The target is a YraN family protein from Candidatus Paracaedibacteraceae bacterium 'Lake Konstanz': MQGESVALAFLNLHGYHILAKRYRTPYGEIDIIARYETMIVCVEVKTRSTLNASLHAIQVRQQERIMNAYLHFIQSFPDYANDAVRFDVIVCAPNSKPLHIKNAFEANHD

The starting binder is a nanobody (VHH) of 113 residues: QVQLQESGGGLVQPGGSLRLSCAASGTIFSLNVMGWYRQAPGKERELVASISVKDITSYAESVEGRFTISRDNVKNTLYLQMNSLKPEDTAMYYCRDVIRNSWGQGTQVTVSS

Structure prediction before any mutation:
């Protein structure tokens, strides 16, 4: 019922192909890894009481962990190593459609 | 935007060494995830080595123990030290800012007797 299952259904509905769920490594983890066309999309799922854009922020340390896990993923699955990558957030709240925030890490890289 | 320039390639005999450099501009290098890739004639480009924001490194099996990726965050320069070179290492080598999907122009490494 909860956030991760909702996020997976949402992604499938919108043309994403799920590659991995709960991808864990010694240096980090990613909730969902998906492919959209030729792009790899790493998704962090947040469950909140309301859908507010200010609730999607990811702390710098968590962003670093997600990026570390992504590197582990492309080393383990070389077929994806040349693809572009995007880091997204999906915010889930009860009785609401998910909020999909694309490129959620841009503030830290600008 | 990130601009990347590789250098240090060349012709070397089997068993030799080379150090590749990749100078970056337009970003603070310490917050980047960087990779070295290579492409031999007729083959797909492959990831050779990567380095994370916290300097966690990973290597392709074919180069592990022989190649070392590192970076100098003061100079915004990524390095690939290549030791015990083999003819199979002959390729065009590219550096990449992985997150921004920015590629250098490449530097040729040729290992032949």
């Amino acid at each position: 019922m909860q956030g991760e299952s909702v996020a997976l259904a949402f992604l499938n509905l919108h043309g994403y192909h799920i590659l991995a769920k709960r991808y864990r490594t010694p240096y980090g983890e990613i909730d969902i890894i998906a492919r959209y066309e030729t792009m790899i999309v790493c998704v962090e799922v947040k469950t909140r009481s309301t859908l507010n854009a200010s609730l999607h922020a990811i702390q710098v340390r968590q962003q670093e962990r997600i990026m570390n896990a992504y590197l582990h993923f492309i080393q383990s699955f070389p077929d994806y190593a040349n693809d572009a990558v995007r880091f997204d957030v999906i915010v889930c709240a009860p009785n609401s459609k998910p909020l999909h925030i694309k490129n959620a890490f841009e503030a830290n890289h600008d | 935007q990130v601009q990347l320039q590789e250098s240090g390639g060349g012709l070397v005999q089997p068993g030799g060494s080379l150090r590749l450099s990749c100078a970056a501009s337009g970003t603070i290098f310490s917050l980047n995830v960087m990779g070295w890739y290579r492409q031999a004639p007729g083959k797909e480009r492959e990831l050779v080595a990567s380095i994370s924001v916290k300097d966690i490194t990973s290597y392709a099996e074919s180069v592990e123990g022989r190649f070392t990726i590192s970076r100098d965050n003061v100079k915004n320069t990524l390095y690939l030290q290549m030791n015990s070179l083999k003819p199979e290492d002959t390729a065009m080598y590219y550096c990449r800012d992985v997150i921004r999907n920015s590629w250098g122009q490449g530097t040729q490494v040729t290992v032949s007797s």

The site centres on a helical stretch of the target bearing Glu64, Met67, Asn68, Tyr70, Leu71, Ile74 and Gln75. It extends to Ala81 through Ala84, the strand residues Val85 and Phe87, and loop residues including Tyr27 and Phe105. The binder's CDR1 and CDR2 mostly face the helix, while CDR3 and several framework residues meet the segment from Ala81 to Phe87.

Numbering runs sequentially along each chain and follows no antibody scheme. All structures and binding changes here are computed predictions, not measurements. Each variant is built on the best design so far, called the reference, and compared with it.

In this model, V98P appears to leave the binder worse at binding the target. Val98 in CDR3 rests against target Tyr70, whereas proline only grazes Tyr70 and Val85. Binder Asn101 gains a hydrogen bond to the Val85 backbone, but binder Arg45 loses one to Asn82. In this setting, the looser packing may outweigh the gain.

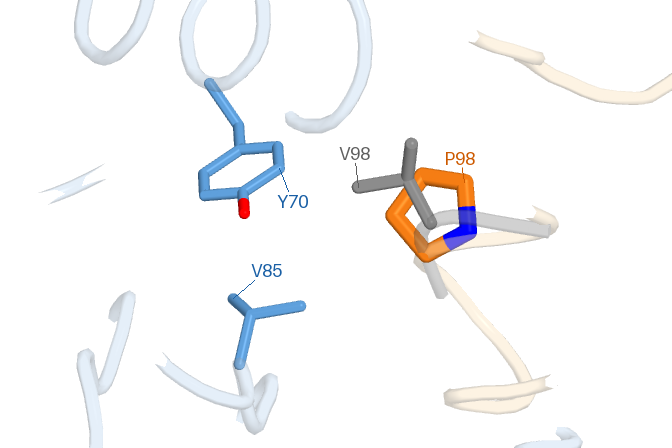
V98P beside target Tyr70 and Val85, with the old side chain gray, the new one orange and target residues blue. In every panel, a dashed line is a polar contact in that particular model; only those that persist from model to model count as bonds in the text.

For S50R, the model expects binding to fall sharply. Ser50 in CDR2 lies against target Leu71, and with arginine there the binder cannot be placed reliably. A long, charged side chain probably fits poorly against this hydrophobic part of the helix.

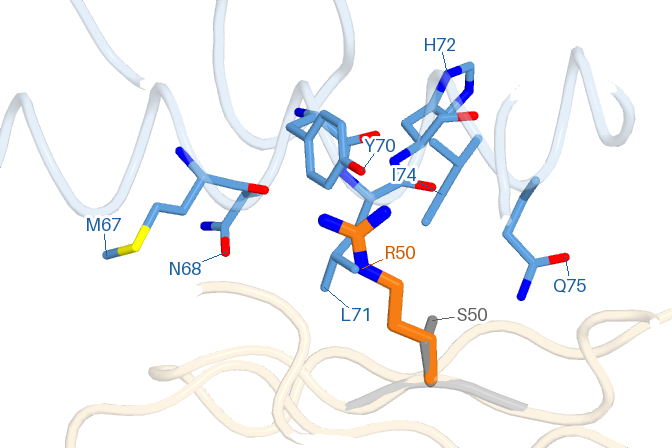
S50R laid onto the earlier design's pose, near target Met67, Tyr70, Leu71 and Ile74.

For the binder carrying N32L+I56F+V98L, predicted association with the target is favored over the reference. In CDR2, Phe56 keeps isoleucine's contact with target Tyr27 and also reaches Asn68 and Leu71. Leu98 sits on target Tyr70 as valine did, and Leu32 in CDR1 brushes target His109, where asparagine had no stable partner. The broad aromatic ring is a plausible contributor, though no mutation is isolated. All three are carried forward.

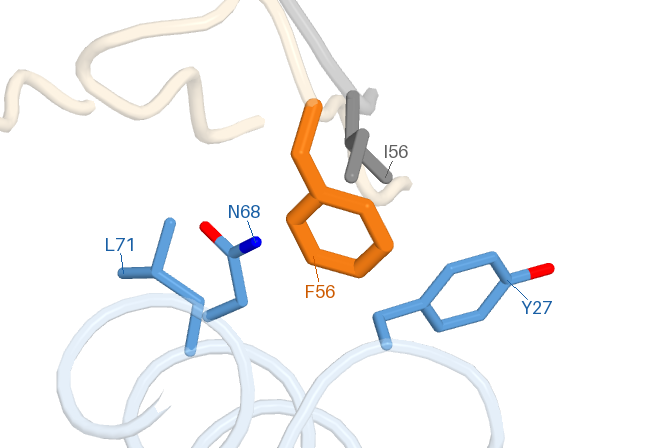
I56F with target Tyr27, Asn68 and Leu71.

According to the structural model, S58N+Y59N+R96K decreases binding to the target. In CDR2, Asn58 gains a hydrogen bond to target Gln75, while Asn59 loses tyrosine's light touch on it. In CDR3, Arg96 bonds to the backbone of target Ala81 and Asp83, but lysine reaches only Asp83. Losing arginine's wide, hydrogen-donating tip may matter, although contacts around target Asn68 also rearrange.

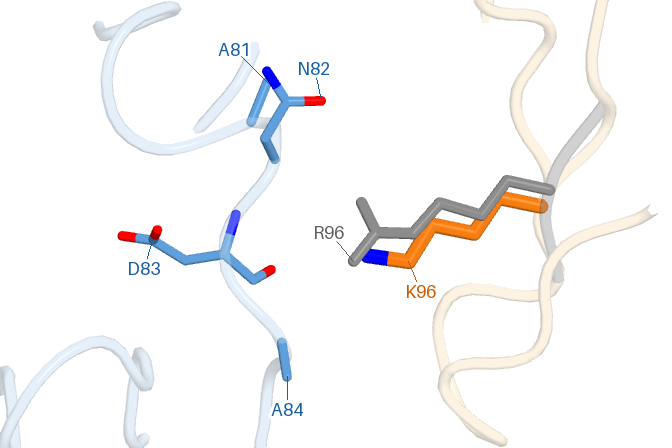
R96K beside target Ala81, Asn82, Asp83 and Ala84.

V33I probably improves binding, by the model's estimate. Val33 in CDR1 contacts target Met67 and Leu71, and isoleucine keeps both while adding Tyr70 and Phe87. The extra carbon seems to fill this hydrophobic patch more completely. Ile33 joins the reference.

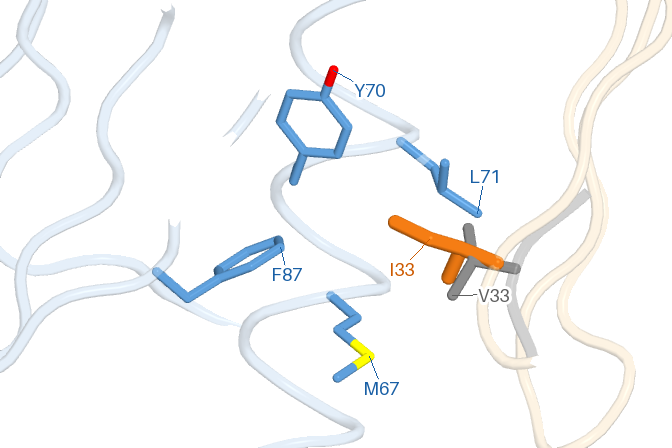
V33I among target Met67, Tyr70, Leu71 and Phe87.

Against the target, S52T+L98P registers as a predicted improvement on the reference. Thr52 in CDR2 trades serine's hydrogen bond to target Asn68 for packing against Met67 and Leu71. Pro98 gives up leucine's contact with target Tyr70 and settles against Val85, with a hydrogen bond between the backbones. Proline fared worse here earlier, so its value may depend on its neighbours, or Thr52 may supply the gain. Both mutations are kept.

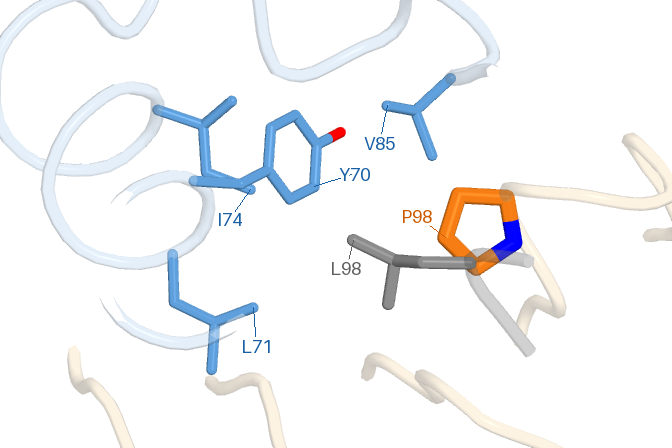
L98P with target Tyr70, Leu71, Ile74 and Val85.

In this model, F56L+S58N appears to weaken binding. Leu56 retains target Asn68 but loses Tyr27 and Leu71, and binder Thr52 loses its hold on the helix. Asn58 adds a hydrogen bond to target Gln75, and binder Arg100 forms a salt bridge with Glu106. These polar gains apparently do not repay the lost packing.

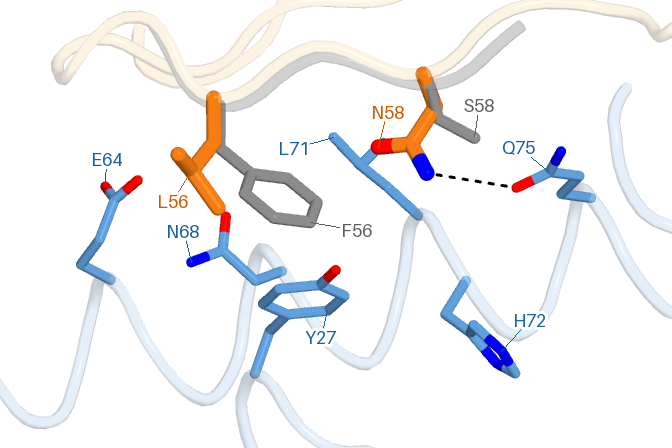
F56L+S58N near target Tyr27, Asn68, Leu71 and Gln75.

For F29W, the model expects binding to hold about level. Phe29 in CDR1 only skims target Asn108, and tryptophan finds no lasting contact. A larger ring seems to offer little at the rim of the interface, and the reference keeps Phe29.

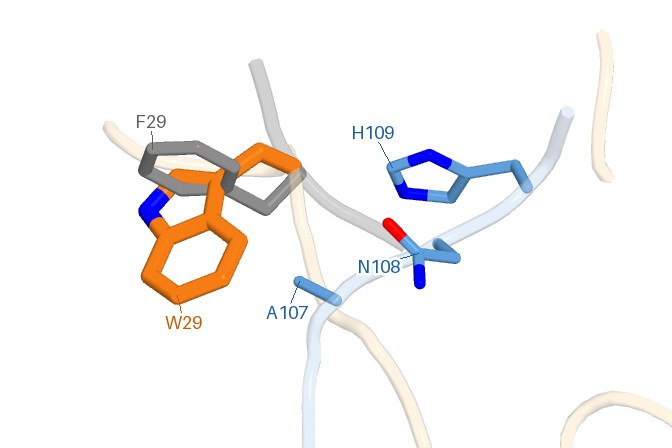
F29W near target Ala107, Asn108 and His109.

With Y59W+R96G, predicted association is strongly disfavored relative to the reference. Binder Tyr59 had bonded through its backbone to target Gln75, and Arg96 to the backbone of Ala81, Asn82 and Asp83. The variant has no dependable pose. Glycine cannot replace arginine's side-chain bonds, which is a likely cause, but the bulky tryptophan may contribute.

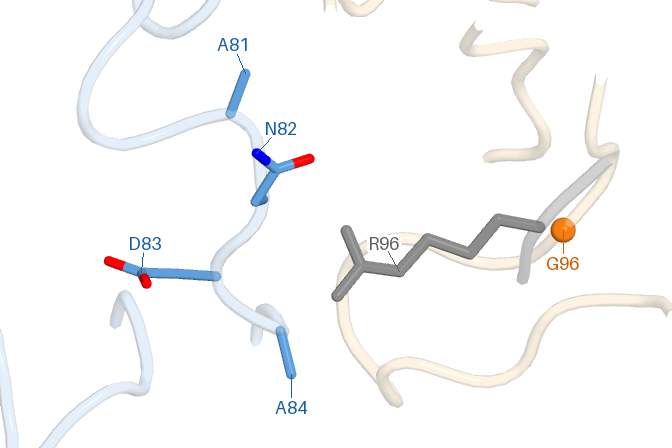
R96G laid onto the earlier design's pose, beside target Ala81 through Ala84.

According to the structural model, R96K+P98G greatly decreases binding. The binder's placement becomes uncertain, so new contacts cannot be read. Lysine keeps the charge of Arg96 without its hydrogen-bonding geometry, and glycine frees a backbone that proline restrained next to target Val85. Either change could loosen CDR3.

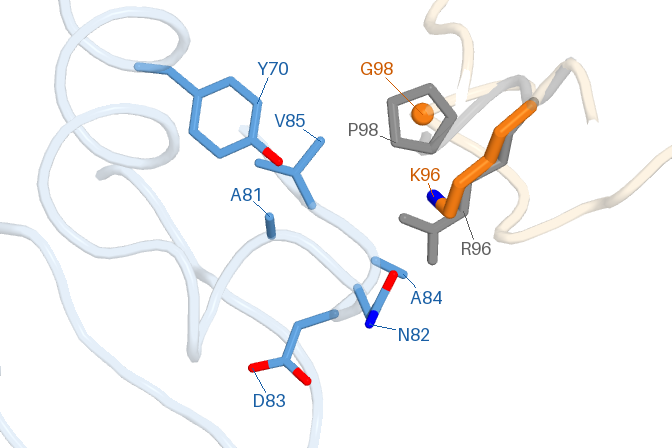
R96K+P98G laid onto the earlier design's pose, with target Tyr70 and Ala81 through Val85.

K54R+R96L+P98L is predicted to impair binding severely. It alters binder Lys54, which lay against target Glu64, along with the CDR3 residues gripping Ala81 through Val85, and no trustworthy pose emerges. Leu98 was tolerated in an earlier reference, so suspicion falls more on Leu96, whose side chain cannot form hydrogen bonds, though the effects are not separated.

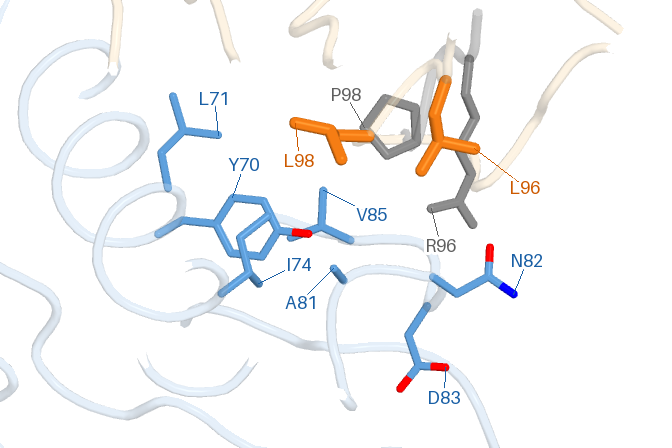
R96L+P98L with target Tyr70, Ala81, Asn82, Asp83 and Val85.

S58A registers as essentially no change from the reference in predicted binding. Alanine keeps serine's contact with target Leu71 and adds Gln75, while binder Arg96 loses its packing against Asn82. The serine hydroxyl seems dispensable, but the mutation is not adopted.

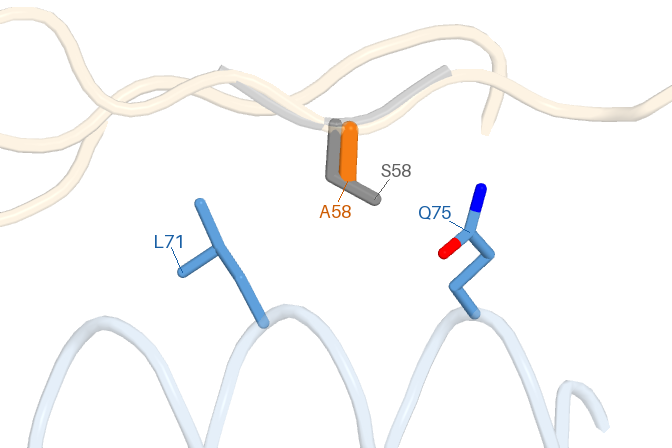
S58A beside target Leu71 and Gln75.

In this model, I33R+S50N+S58D appears to leave the binder far worse at binding the target. All three original residues touch target Leu71, and Ile33 also meets Met67, Tyr70 and Phe87. The model finds no convincing arrangement for the variant. Burying charged and polar groups on this greasy surface would probably strip their water without offering partners in return.

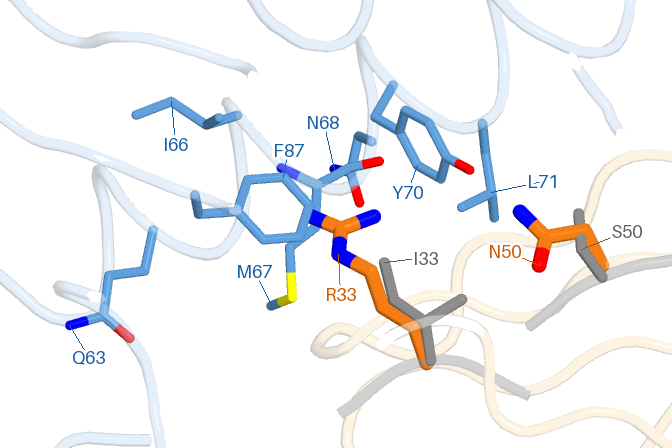
I33R+S50N laid onto the earlier design's pose, among target Met67, Tyr70, Leu71 and Phe87.

For S58R, the model expects binding to stay about the same. Arginine still touches target Leu71 and adds packing and a hydrogen bond with Gln75. Position 58 seems to have room that position 50 lacks, but the extra contacts bring no clear benefit, and Ser58 stays.

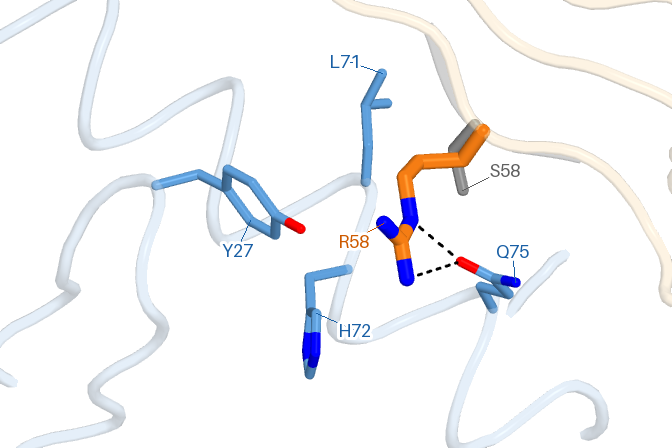
S58R with target Tyr27, Leu71, His72 and Gln75.

For the binder carrying F56Q, computed association is heavily disfavored relative to the reference. Glutamine keeps target Tyr27 but loses Asn68 and Leu71, and binder Tyr37 no longer rests against Asn82. This single mutation supports the idea that the phenyl ring matters by spanning the target's Tyr27 loop and its helix.

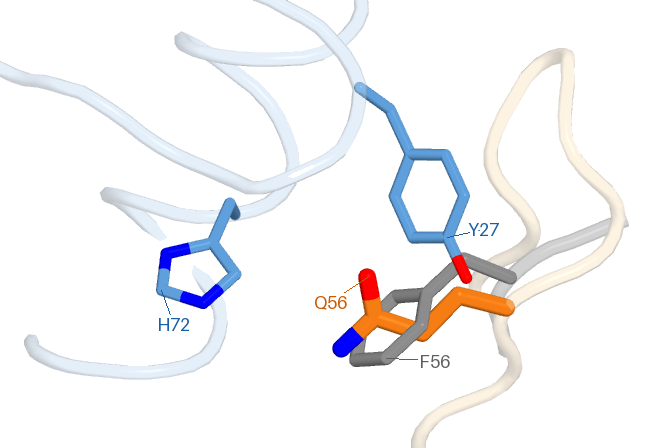
F56Q with the old binder laid onto the new pose, near target Tyr27 and His72.

According to the structural model, I33Y+V53F decreases binding by a wide margin. Ile33 had nestled in the target's hydrophobic patch, while Val53 in CDR2 made only glancing contact with target Met67. With both enlarged, the pose is unresolved. Tyrosine may overfill a space that suits isoleucine, although Phe53 could also interfere.

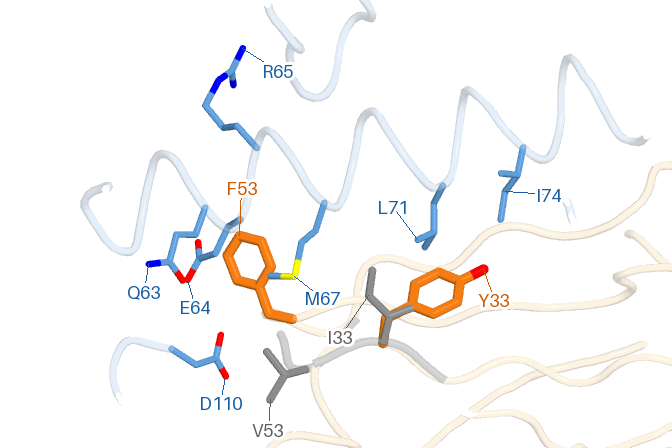
I33Y+V53F laid onto the earlier design's pose, near target Glu64, Met67, Leu71 and Ile74.

Y59F probably makes little difference to modelled binding. The backbone hydrogen bond from binder residue 59 to target Gln75 fades to a faint contact, suggesting that neither this bond nor the tyrosine hydroxyl contributes much. The reference retains Tyr59.

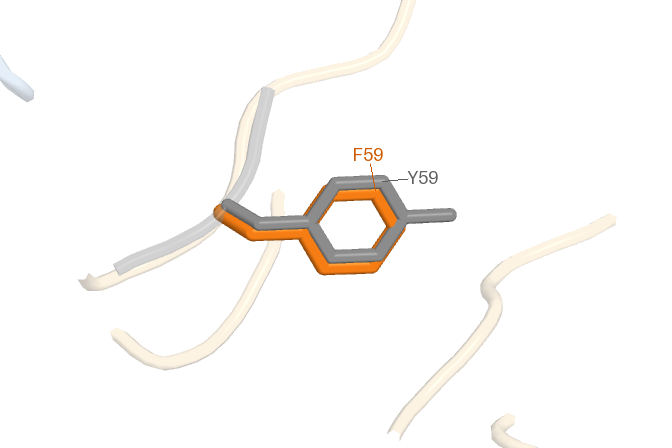
Y59F, with no target residue close enough to be drawn.

Against the target, F29L+L32K comes out about level with the reference in predicted binding. Residue 29 exchanges a marginal contact with target Asn108 for one with His109. Lys32 preserves leucine's packing against target Met67 and Phe105, presumably through its hydrocarbon stem, and adds a hydrogen bond to His109. Neither mutation is kept.

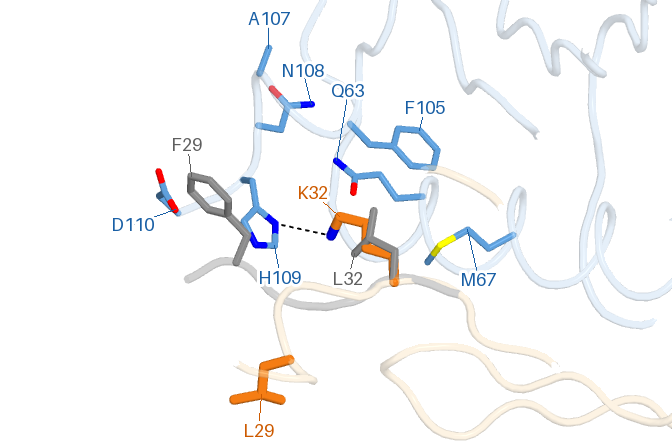
F29L+L32K with target Met67, Phe105, Asn108 and His109.

The best design overall carries N32L+V33I+S52T+I56F+V98P. Its interface is modelled with confidence, and it is predicted to bind far better than the starting nanobody.

Its sequence is: QVQLQESGGGLVQPGGSLRLSCAASGTIFSLLIMGWYRQAPGKERELVASITVKDFTSYAESVEGRFTISRDNVKNTLYLQMNSLKPEDTAMYYCRDPIRNSWGQGTQVTVSS

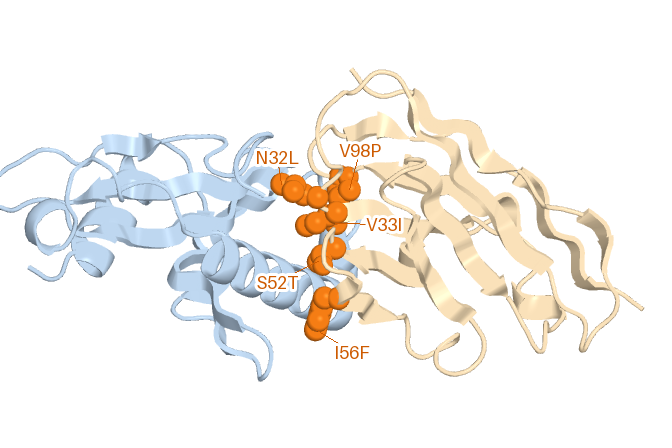
The whole final complex, with the target pale blue, the binder pale orange and side chains that differ from the start as orange spheres.

The predictions favor a binder that covers the target's hydrophobic surface around Met67 and Leu71 with closely fitting side chains. At binder position 33, isoleucine does better than valine, reaching target Tyr70 and Phe87 as well. Position 56 does best with phenylalanine bridging target Tyr27 and the helix. Small residues at 50 and 52, here serine and threonine, complete that face.

Beside it, the predictions favor arginine at binder position 96, bonded to the target backbone from Ala81 to Asp83 and flanked by framework Tyr37, Arg45 and Leu47. Every variant replacing it fares worse, though always alongside other mutations. Binder Pro98 pairs with target Val85 in the final design, but proline is not favored there in every background.

Binder positions 29, 32, 58 and 59 tolerate some substitution, and added hydrogen bonds at 32 or 58 bring no clear predicted gain. The changes to avoid are arginine at 50, loss of the ring at 56 and, on the evidence of combined mutations, replacement of Arg96 or a charged or oversized residue at 33.